A nanobody at the N-terminal methionine of a nucleotidyltransferase domain protein

The most distinctive residue of this site is the target's very first one, a methionine at the free end of the chain, where a flexible, greasy side chain and an exposed backbone are both within a binder's reach. The target is a nucleotidyltransferase domain-containing protein from Chloroflexota, and the sequence used here may be only one domain of it. The binder is a nanobody, a single antibody domain that makes most of its contacts through three loops, CDR1 to CDR3. Both chains are numbered sequentially from their first residue.

Target sequence: MSKATTAALQEVKQALIDLYGVRFNQLVLYGSYARGAATAASDVDLMVVLNDDVNPATEIERLNSTVSDICLRHDLLISTFPVSLVWFEQQRSPLFLNIRREGVPL

Starting nanobody: DVQLQESGGGLVQAGGSLRLSCAASGSILDLDIVGWWRQAPGKEREFVARIWDNTDTLLADSVKGRFTISIDSAENTLALQMNRLKPEDTAVYYCFAIDDELYWGQGTQVTVSS

Predicted complex (target, then binder):
Amino acid sequence: MSKATTAALQEVKQALIDLYGVRFNQLVLYGSYARGAATAASDVDLMVVLNDDVNPATEIERLNSTVSDICLRHDLLISTFPVSLVWFEQQRSPLFLNIRREGVPL
Amino acid sequence: DVQLQESGGGLVQAGGSLRLSCAASGSILDLDIVGWWRQAPGKEREFVARIWDNTDTLLADSVKGRFTISIDSAENTLALQMNRLKPEDTAVYYCFAIDDELYWGQGTQVTVSS
């Protein structure tokens, strides 16, 4: 990934730590960027793991302005997927199996 | 195209230490993420540690306080210092790197006897 992409992701991680505080568990890079298969048109796929219960719609609303600002400033497409730590550890759908196999904690 | 080669694996008693090294064919400092995964027999691979942008280190919870990850820029190697080893640390350890592509080493066996 480019240096601009790296800088943007560092900024996203810090913004999530600031926004969520003790709720923040980890940020995981997955998808084409984690597989080394990204193109210029690819979204940067991020899973936002939180320590407590997660309603995805509520957390996406909370995230949107912060992530959208970073996307605009860095000219990037960043897609976030908030989940609880319990779901991250226990769900066995193809997505979560792939993330446990290929996801890179940031 | 970056080639990665691990070394330093072996057999060690529980409580012991090993140091793994990963040599890179290109400059390791030019890679965005470098790190280690491991795979025990019959298990899925497991994240161990990574360095992001040469300075930001992260270790898996299962190894925090026992393992240290570092770059030796003079030797152009990534290192994993493993202390207070446990039988559950037994696995093949793979060096990995990400820039525009994903690169893997061939792996080095670490066996921790009880």
């Amino acid at each position: 990934m480019s240096k601009a992409t790296t800088a943007a992701l560092q900024e996203v991680k810090q913004a999530l730590i600031d926004l969520y505080g003790v709720r923040f568990n980890q940020l995981v890079l997955y998808g084409s960027y984690a597989r080394g298969a990204a193109t210029a048109a690819s979204d940067v796929d991020l899973m936002v793991v939180l320590n407590d219960d997660v309603n995805p719609a509520t957390e996406i609303e909370r995230l949107n302005s912060t992530v959208s600002d970073i996307c605009l400033r860095h000219d990037l497409l960043i897609s976030t997927f908030p989940v609880s730590l319990v779901w991250f550890e226990q769900q066995r759908s193809p997505l979560f199996l792939n993330i446990r196999r290929e996801g890179v904690p940031l | 195209d970056v080639q990665l080669q691990e070394s330093g694996g072996g057999l060690v008693q529980a409580g012991g230490s090993l140091r793994l090294s990963c040599a890179a064919s290109g400059s390791i400092l030019d890679l965005d993420i470098v790190g280690w995964w491991r795979q025990a027999p019959g298990k899925e691979r497991e994240f161990v540690a990574r360095i992001w942008d040469n300075t930001d280190t992260l270790l898996a919870d299962s190894v925090k306080g026992r393992f240290t990850i570092s770059i030796d820029s003079a030797e152009n190697t990534l290192a994993l210092q493993m202390n207070r080893l446990k039988p559950e640390d037994t696995a093949v350890y793979y060096c990995f790197a990400i820039d525009d592509e994903l690169y893997w080493g061939q792996g080095t066996q670490v066996t921790v006897s009880s």

In the starting model, three parts of the target form the site: the N-terminal stretch from M1 through the helix carrying K3, T6, L9, Q10 and K13; the segment Y33 to A37; and the C-terminal tail from R100 to L106. From the binder, CDR1 places D32 and I33 against M1. CDR2 lays W52 over T6, L9, Q10 and L106, while R50 hydrogen-bonds to the backbone of P105 and L106. In CDR3, D99 pairs backbone to backbone with M1, and L102 rests on R35. All the structures here are computed models, and whether a swap strengthens, weakens or preserves binding is likewise a computed judgement, not a measurement. Real binding remains unknown for every design. Each candidate below is compared with the parent, the best design so far.

1. The first candidate carries D32->E in CDR1. The complex formed by the target and the binder bearing this swap is likely tighter than with the parent. In the parent, the D32 side chain hydrogen-bonds to the backbone of the target's M1 and packs against that residue. E32 gives up this hydrogen bond but still packs on M1, and it gains a salt bridge with the target's K3 and a hydrogen bond to T6. The extra length of glutamate probably lets the same negative charge reach the lysine. E32 is carried forward into the new parent.

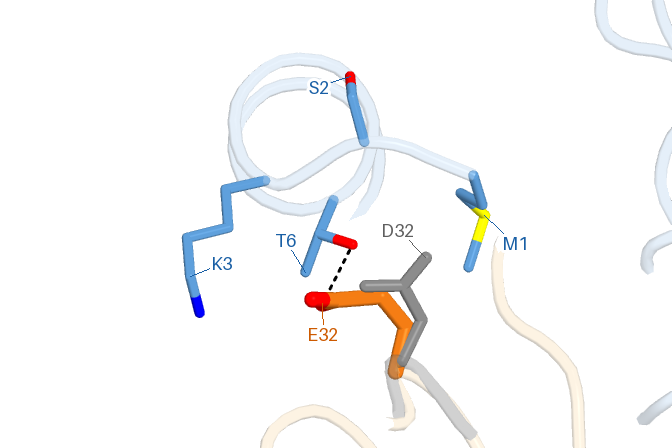
Close-up of D32->E, with the old side chain in gray, the new one in orange and the target's M1, S2, K3 and T6 in blue. Throughout, dashed lines are the polar contacts of just the one model drawn; only those that persist from model to model count as bonds in the text.

2. The next candidate carries I33->H, also in CDR1. Adding this swap to the binder should make binding much weaker. I33 packs on the target's M1 and V104, two hydrophobic side chains. With H33 the model no longer settles on a trustworthy placement of the binder, so no new contacts can be read. A likely reason is polarity: histidine is a poorer match than isoleucine for such greasy neighbours. The parent keeps I33.

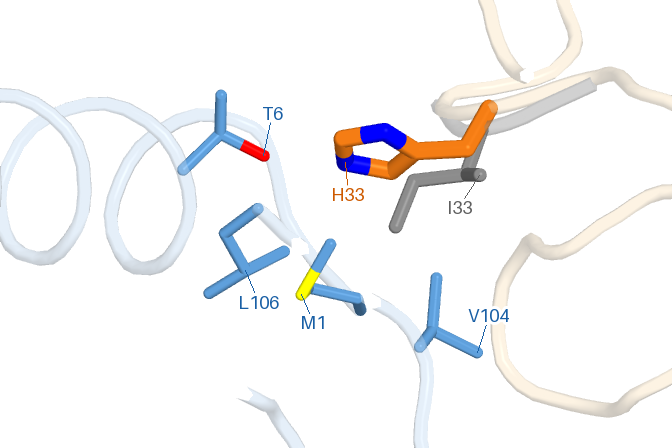
Close-up of I33->H, laid onto the earlier design's pose, with the target's M1, T6, V104 and L106.

3. This candidate combines R50->K in CDR2 with I98->F in CDR3. Model output for the pair: severely impaired binding to the target. The R50 side chain hydrogen-bonds to the backbone of the target's P105 and L106 and packs on L106, despite the like charge of K13 nearby. I98 makes only slight contact with Y33, A34 and V104. The variant yields no reliable pose. Lysine keeps the positive charge but has fewer hydrogen-bonding groups than arginine, which may matter at the tail; the larger F98 could equally be at fault, as the two swaps are not separated. Neither is kept.

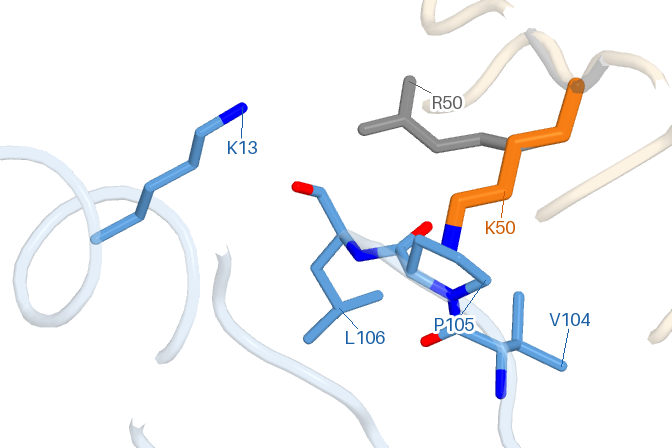
Close-up of R50->K, laid onto the earlier design's pose, with the target's K13, V104, P105 and L106.

4. Two neighbours in CDR3 change here, E101->L and L102->Q. Given this pair, the model would expect binding that is essentially unaltered. Residue 101 only grazes the target's G36, before and after. L102 packs on the target's R35; Q102 does the same and adds a side-chain hydrogen bond to the backbone of A34. Elsewhere, the binder's E44 loses its packing on the target's R101. The contacts do not show why the added hydrogen bond brings no predicted gain. The parent stays as it is, with E101 and L102.

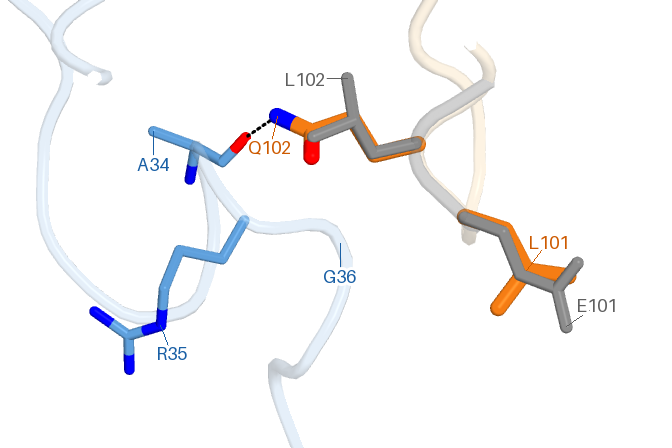
Close-up of L102->Q and E101->L, with the target's A34, R35 and G36.

5. The fifth candidate carries W52->Y in CDR2. The complex formed by the target and the binder bearing this swap is likely much looser than with the parent. W52 is the broadest contact in CDR2, covering the target's T6, L9, Q10 and L106 at once, and so it links the N-terminal helix to the C-terminal tail. With Y52 the predicted pose loses its confidence. Tyrosine is aromatic too, but smaller, and probably cannot cover the same area. W52 stays.

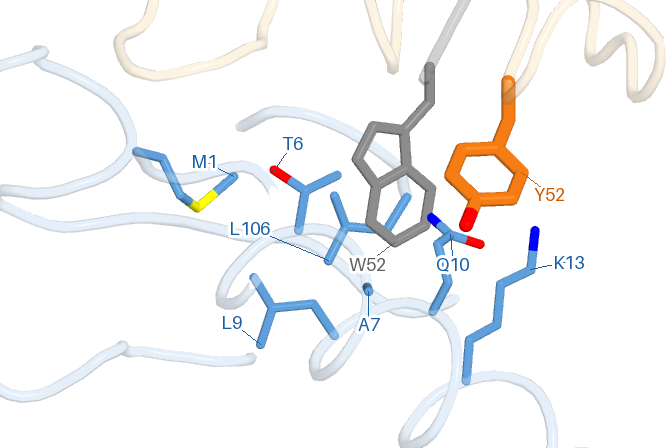
Close-up of W52->Y, with the target's M1, T6, A7, L9, Q10, K13 and L106.

6. Here I33->T in CDR1 is paired with D53->V in CDR2. Adding both swaps to the binder should make binding much weaker. I33 fills its place against the target's M1 and V104, while D53 packs on T6 and hydrogen-bonds to Q10. No dependable pose emerges for the variant. Each swap reverses the local chemistry, since threonine is less hydrophobic than isoleucine and valine cannot replace aspartate's hydrogen bond. How the predicted loss divides between them is unresolved. The parent is unchanged.

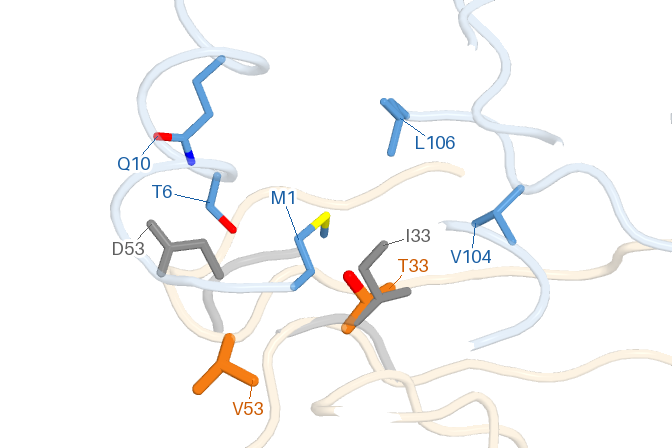
Close-up of I33->T and D53->V, laid onto the earlier design's pose, with the target's M1, T6, Q10, V104 and L106.

7. This candidate brings back W52->Y and joins it to D99->A in CDR3. Model output for the pair: severely impaired binding to the target. W52 spans T6, L9, Q10 and L106 of the target as before, and D99 pairs with M1 through its backbone alone. Again the model finds no arrangement it can trust. Because W52->Y alone already has a predicted loss of this order, the result says little about alanine at position 99. Both swaps are dropped.

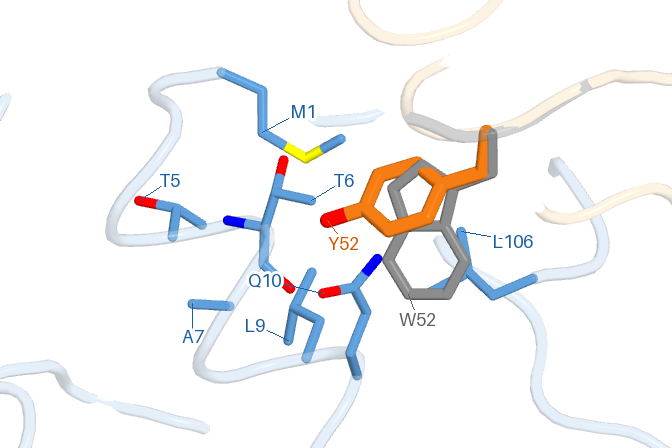
Close-up of W52->Y, laid onto the earlier design's pose, with the target's M1, T5, T6, A7, L9, Q10 and L106.

8. The swap here is L102->I in CDR3. Given this change, the model would expect binding that is greatly diminished. L102 packs on the target's R35, and with I102 the pose is no longer predicted with confidence. The contacts do not explain so large an effect. Isoleucine matches leucine in size and greasiness and differs only in where its side chain branches, so shape may be what counts. L102 remains in the parent.

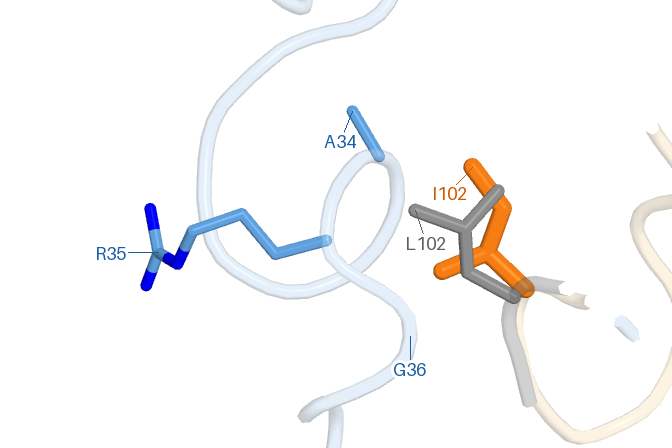
Close-up of L102->I, with the target's A34, R35 and G36.

9. The next candidate carries D99->W in CDR3. The complex formed by the target and the binder bearing this swap is likely much looser than with the parent. D99 meets the target's M1 through a backbone-to-backbone hydrogen bond, which does not itself depend on the side chain. Even so, W99 leaves the model without a credible pose. The likely culprit is bulk, as a large indole ring may not fit where the two backbones run so close together. D99 is retained.

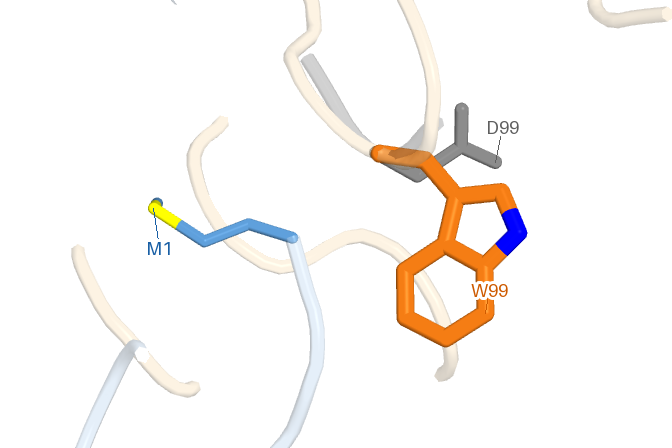
Close-up of D99->W, with the target's M1.

10. One position along CDR3, this candidate carries D100->N. Adding the swap to the binder should make binding no different. The D100 side chain hydrogen-bonds to the backbone of the target's M1, and N100 makes the same bond. The binder's E32 also gains packing on the target's S2. The hydrogen bond, which either side chain can make, seems to matter more here than the negative charge. With no predicted advantage, the swap is not carried forward.

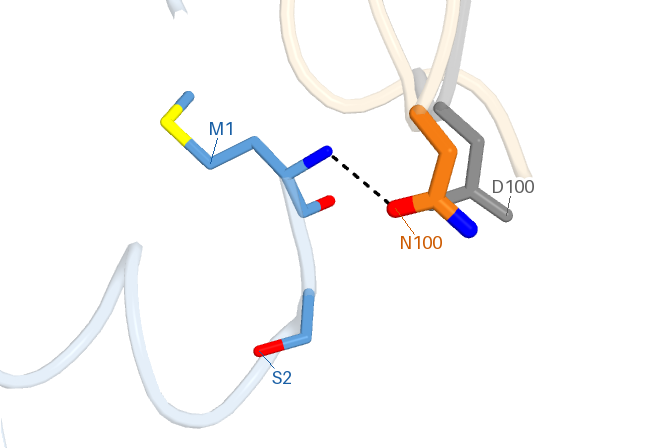
Close-up of D100->N, with the target's M1 and S2.

11. Position 102 of CDR3 changes again, now by L102->R. Model output for this swap: greatly improved binding to the target. L102 offers only packing on the target's R35. R102 keeps that packing, extends it to the target's E102, and hydrogen-bonds through its side chain to the backbone of A34 and E102. The binder's I98 now packs on A34, while its E44 no longer packs on R101. Arginine's length and polar end probably suit this stretch, and its positive charge may be welcome near the acidic E102. R102 joins E32 in the new parent.

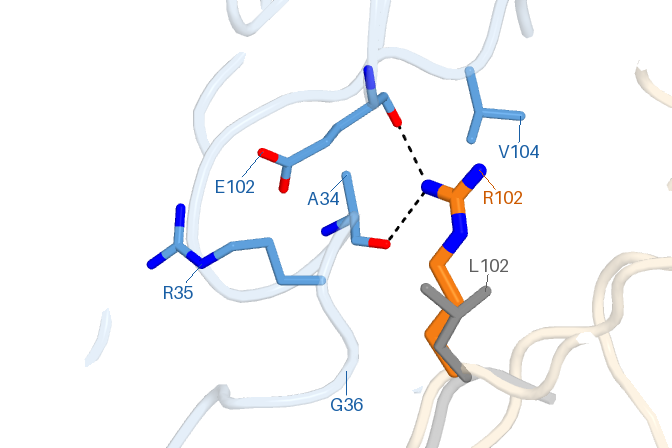
Close-up of L102->R, with the target's A34, R35, G36, E102 and V104.

12. The same position is then tested with R102->F. Given this swap, the model would expect binding that is greatly diminished. F102 still packs on the target's A34 and R35, but the hydrogen bonds to the backbone of A34 and E102 are gone, as is the packing on E102. The binder's W37 also loses contact with the target's R100, and I98 with A34. Phenylalanine has the size to touch the surface but neither the charge nor the hydrogen-bonding groups of arginine, which probably accounts for much of the predicted loss. R102 stays.

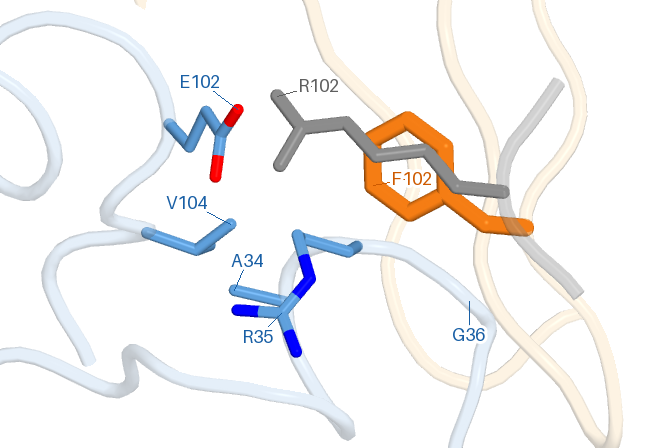
Close-up of R102->F, with the target's A34, R35, G36, E102 and V104.

13. This candidate joins two adjacent CDR3 swaps, I98->L and D99->S. The complex formed by the target and the binder bearing both is likely tighter than with the parent. L98 packs on the target's A34 just as I98 does, and S99 keeps the backbone-to-backbone hydrogen bond with M1. Meanwhile the framework residue W37 loses its packing on the target's R100, R101 and E102. The listed contacts therefore do not explain the predicted gain, and nothing shows which swap brings it. L98 and S99 are both carried forward, alongside E32 and R102.

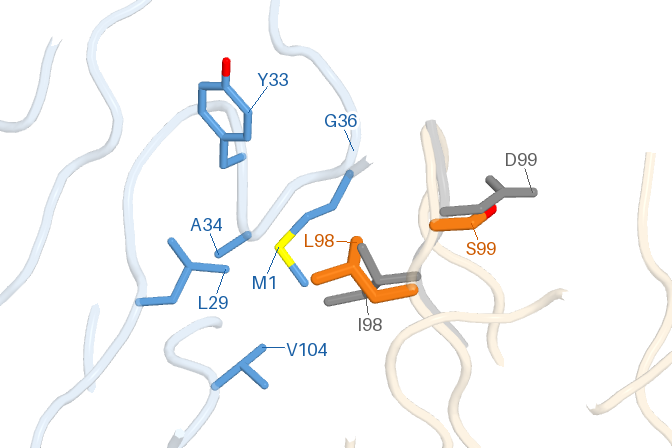
Close-up of I98->L and D99->S, with the target's M1, L29, Y33, A34, G36 and V104.

14. Attention returns to CDR1 with L29->T. Adding this swap to the binder should make binding no different. L29 lies at the rim of the interface and at most brushes the target's K3; T29 has no lasting contact with the target at all. A side chain that contributes so little can probably be exchanged for a smaller, more polar one at little cost. The parent keeps L29.

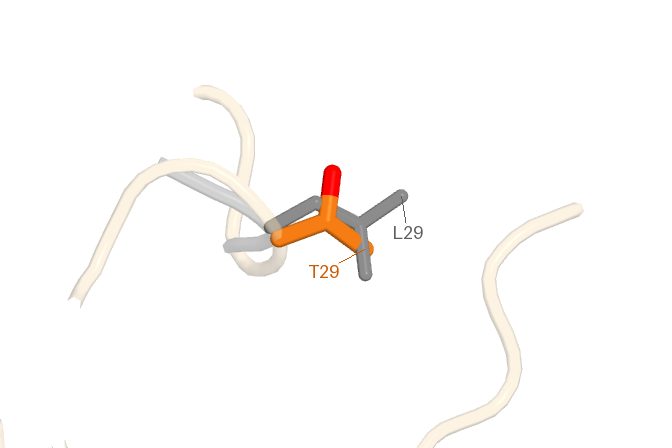
Close-up of L29->T, where no target residue lies close enough to be drawn.

15. This candidate pairs E32->D in CDR1, a return to the starting residue, with L58->A in CDR2. Model output for the pair: impaired binding to the target. D32 regains its hydrogen bond to the backbone of the target's M1 but loses the salt bridge with K3 and the hydrogen bond to T6. L58 packs on the target's P105, and A58 no longer reaches it steadily. Both shortened side chains probably give up useful contact, though their shares cannot be told apart. E32 and L58 remain.

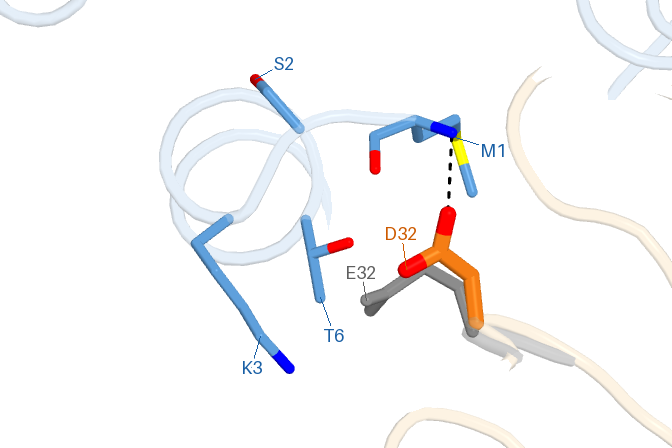
Close-up of E32->D, with the target's M1, S2, K3 and T6.

16. Two CDR3 swaps come together here, S99->E and R102->I. Given the pair, the model would expect binding that is greatly diminished. In this parent R102 is seen only packing on the target's R35, without the backbone hydrogen bonds modelled when it first appears, and I102 packs there too. E99 keeps the backbone pairing with M1. However, the binder's E32 loses its packing on M1 and D100 its hydrogen bond there, while W37 and R45 gain contacts with R101. The weakened hold on M1 may explain part of the predicted loss, but the two swaps are not separated. Neither is kept.

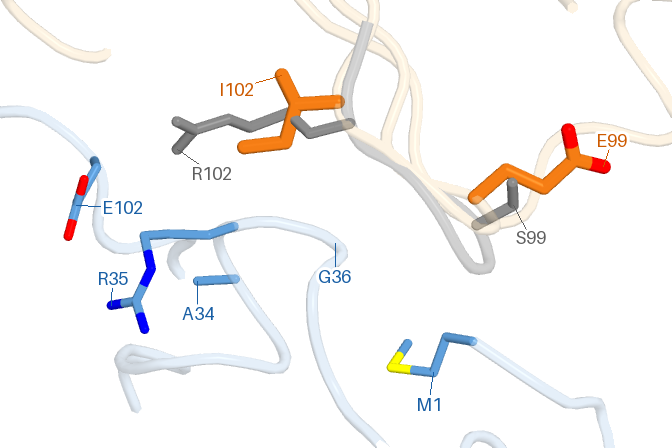
Close-up of R102->I and S99->E, with the target's M1, A34, R35, G36 and E102.

17. This candidate changes two neighbours in CDR2, W52->M and D53->H. The complex formed by the target and the binder bearing both is likely looser than with the parent. M52 still packs on the target's T6 and Q10 but loses L9 and L106. D53 has a salt bridge with K3 in this parent, which H53 replaces with packing on K3, T6 and Q10 and hydrogen bonds to T6 and the backbone of A7. The binder's E32 loses its own salt bridge with K3, while D56 gains a hydrogen bond to Q10. The new contacts apparently do not make up for the lost tryptophan surface and salt bridges, though the blame cannot be divided. The parent stands.

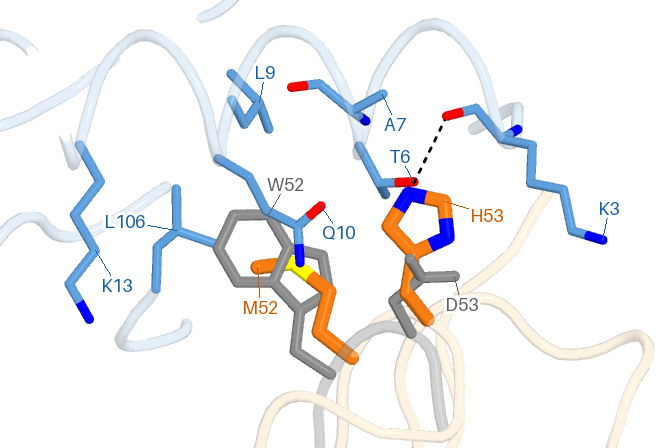
Close-up of W52->M and D53->H, with the target's K3, T6, A7, L9, Q10, K13 and L106.

The best design overall is thus the parent established with L98 and S99. It differs from the starting nanobody by D32->E, I98->L, D99->S and L102->R, and its predicted binding is much stronger than that of the start.

Final nanobody: DVQLQESGGGLVQAGGSLRLSCAASGSILDLEIVGWWRQAPGKEREFVARIWDNTDTLLADSVKGRFTISIDSAENTLALQMNRLKPEDTAVYYCFALSDERYWGQGTQVTVSS

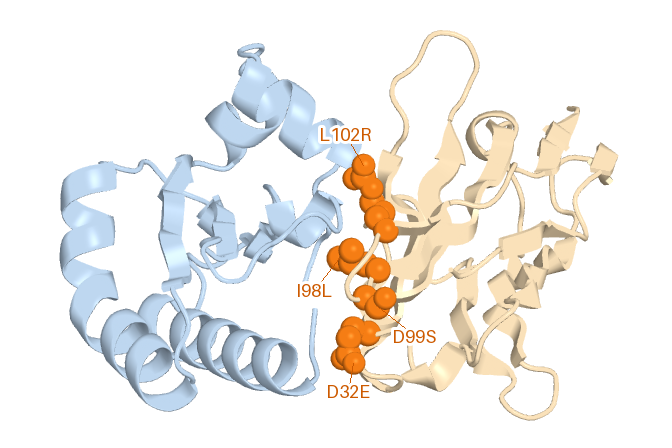
The whole final complex, with the target in pale blue, the binder in pale orange and the side chains that differ from the start as orange spheres.

What this target wants from a binder, as far as the predictions favor anything, is a firm hold on both ends of its chain. At the N-terminus, they favor a glutamate at position 32, long enough to reach K3, and an isoleucine at 33 against M1 and V104; histidine there is predicted to be very costly, and threonine fares no better in a pair. Position 52 calls for a tryptophan broad enough to bridge the helix and the tail. Tyrosine alone is strongly disfavored, and methionine does poorly alongside a second swap. An aspartate at 53 suits K3 and Q10, although its replacements are only ever tested in pairs.

At the C-terminal tail, R50 and L58 look worth keeping for their contacts with P105 and L106, again on paired evidence. In CDR3, position 102 favors arginine. Isoleucine and phenylalanine are both predicted to be poor there, so greasy contact with R35 is not enough, yet the exact role of arginine's hydrogen bonds is uncertain because they are not seen in the final model. Position 99 needs its backbone free to pair with M1 and should not carry a bulky tryptophan; serine is acceptable together with L98. At position 100, aspartate and asparagine serve equally well, and position 29 tolerates change. The swaps to avoid are those that shrink W52, put a polar group at position 33, or crowd the backbone beside M1.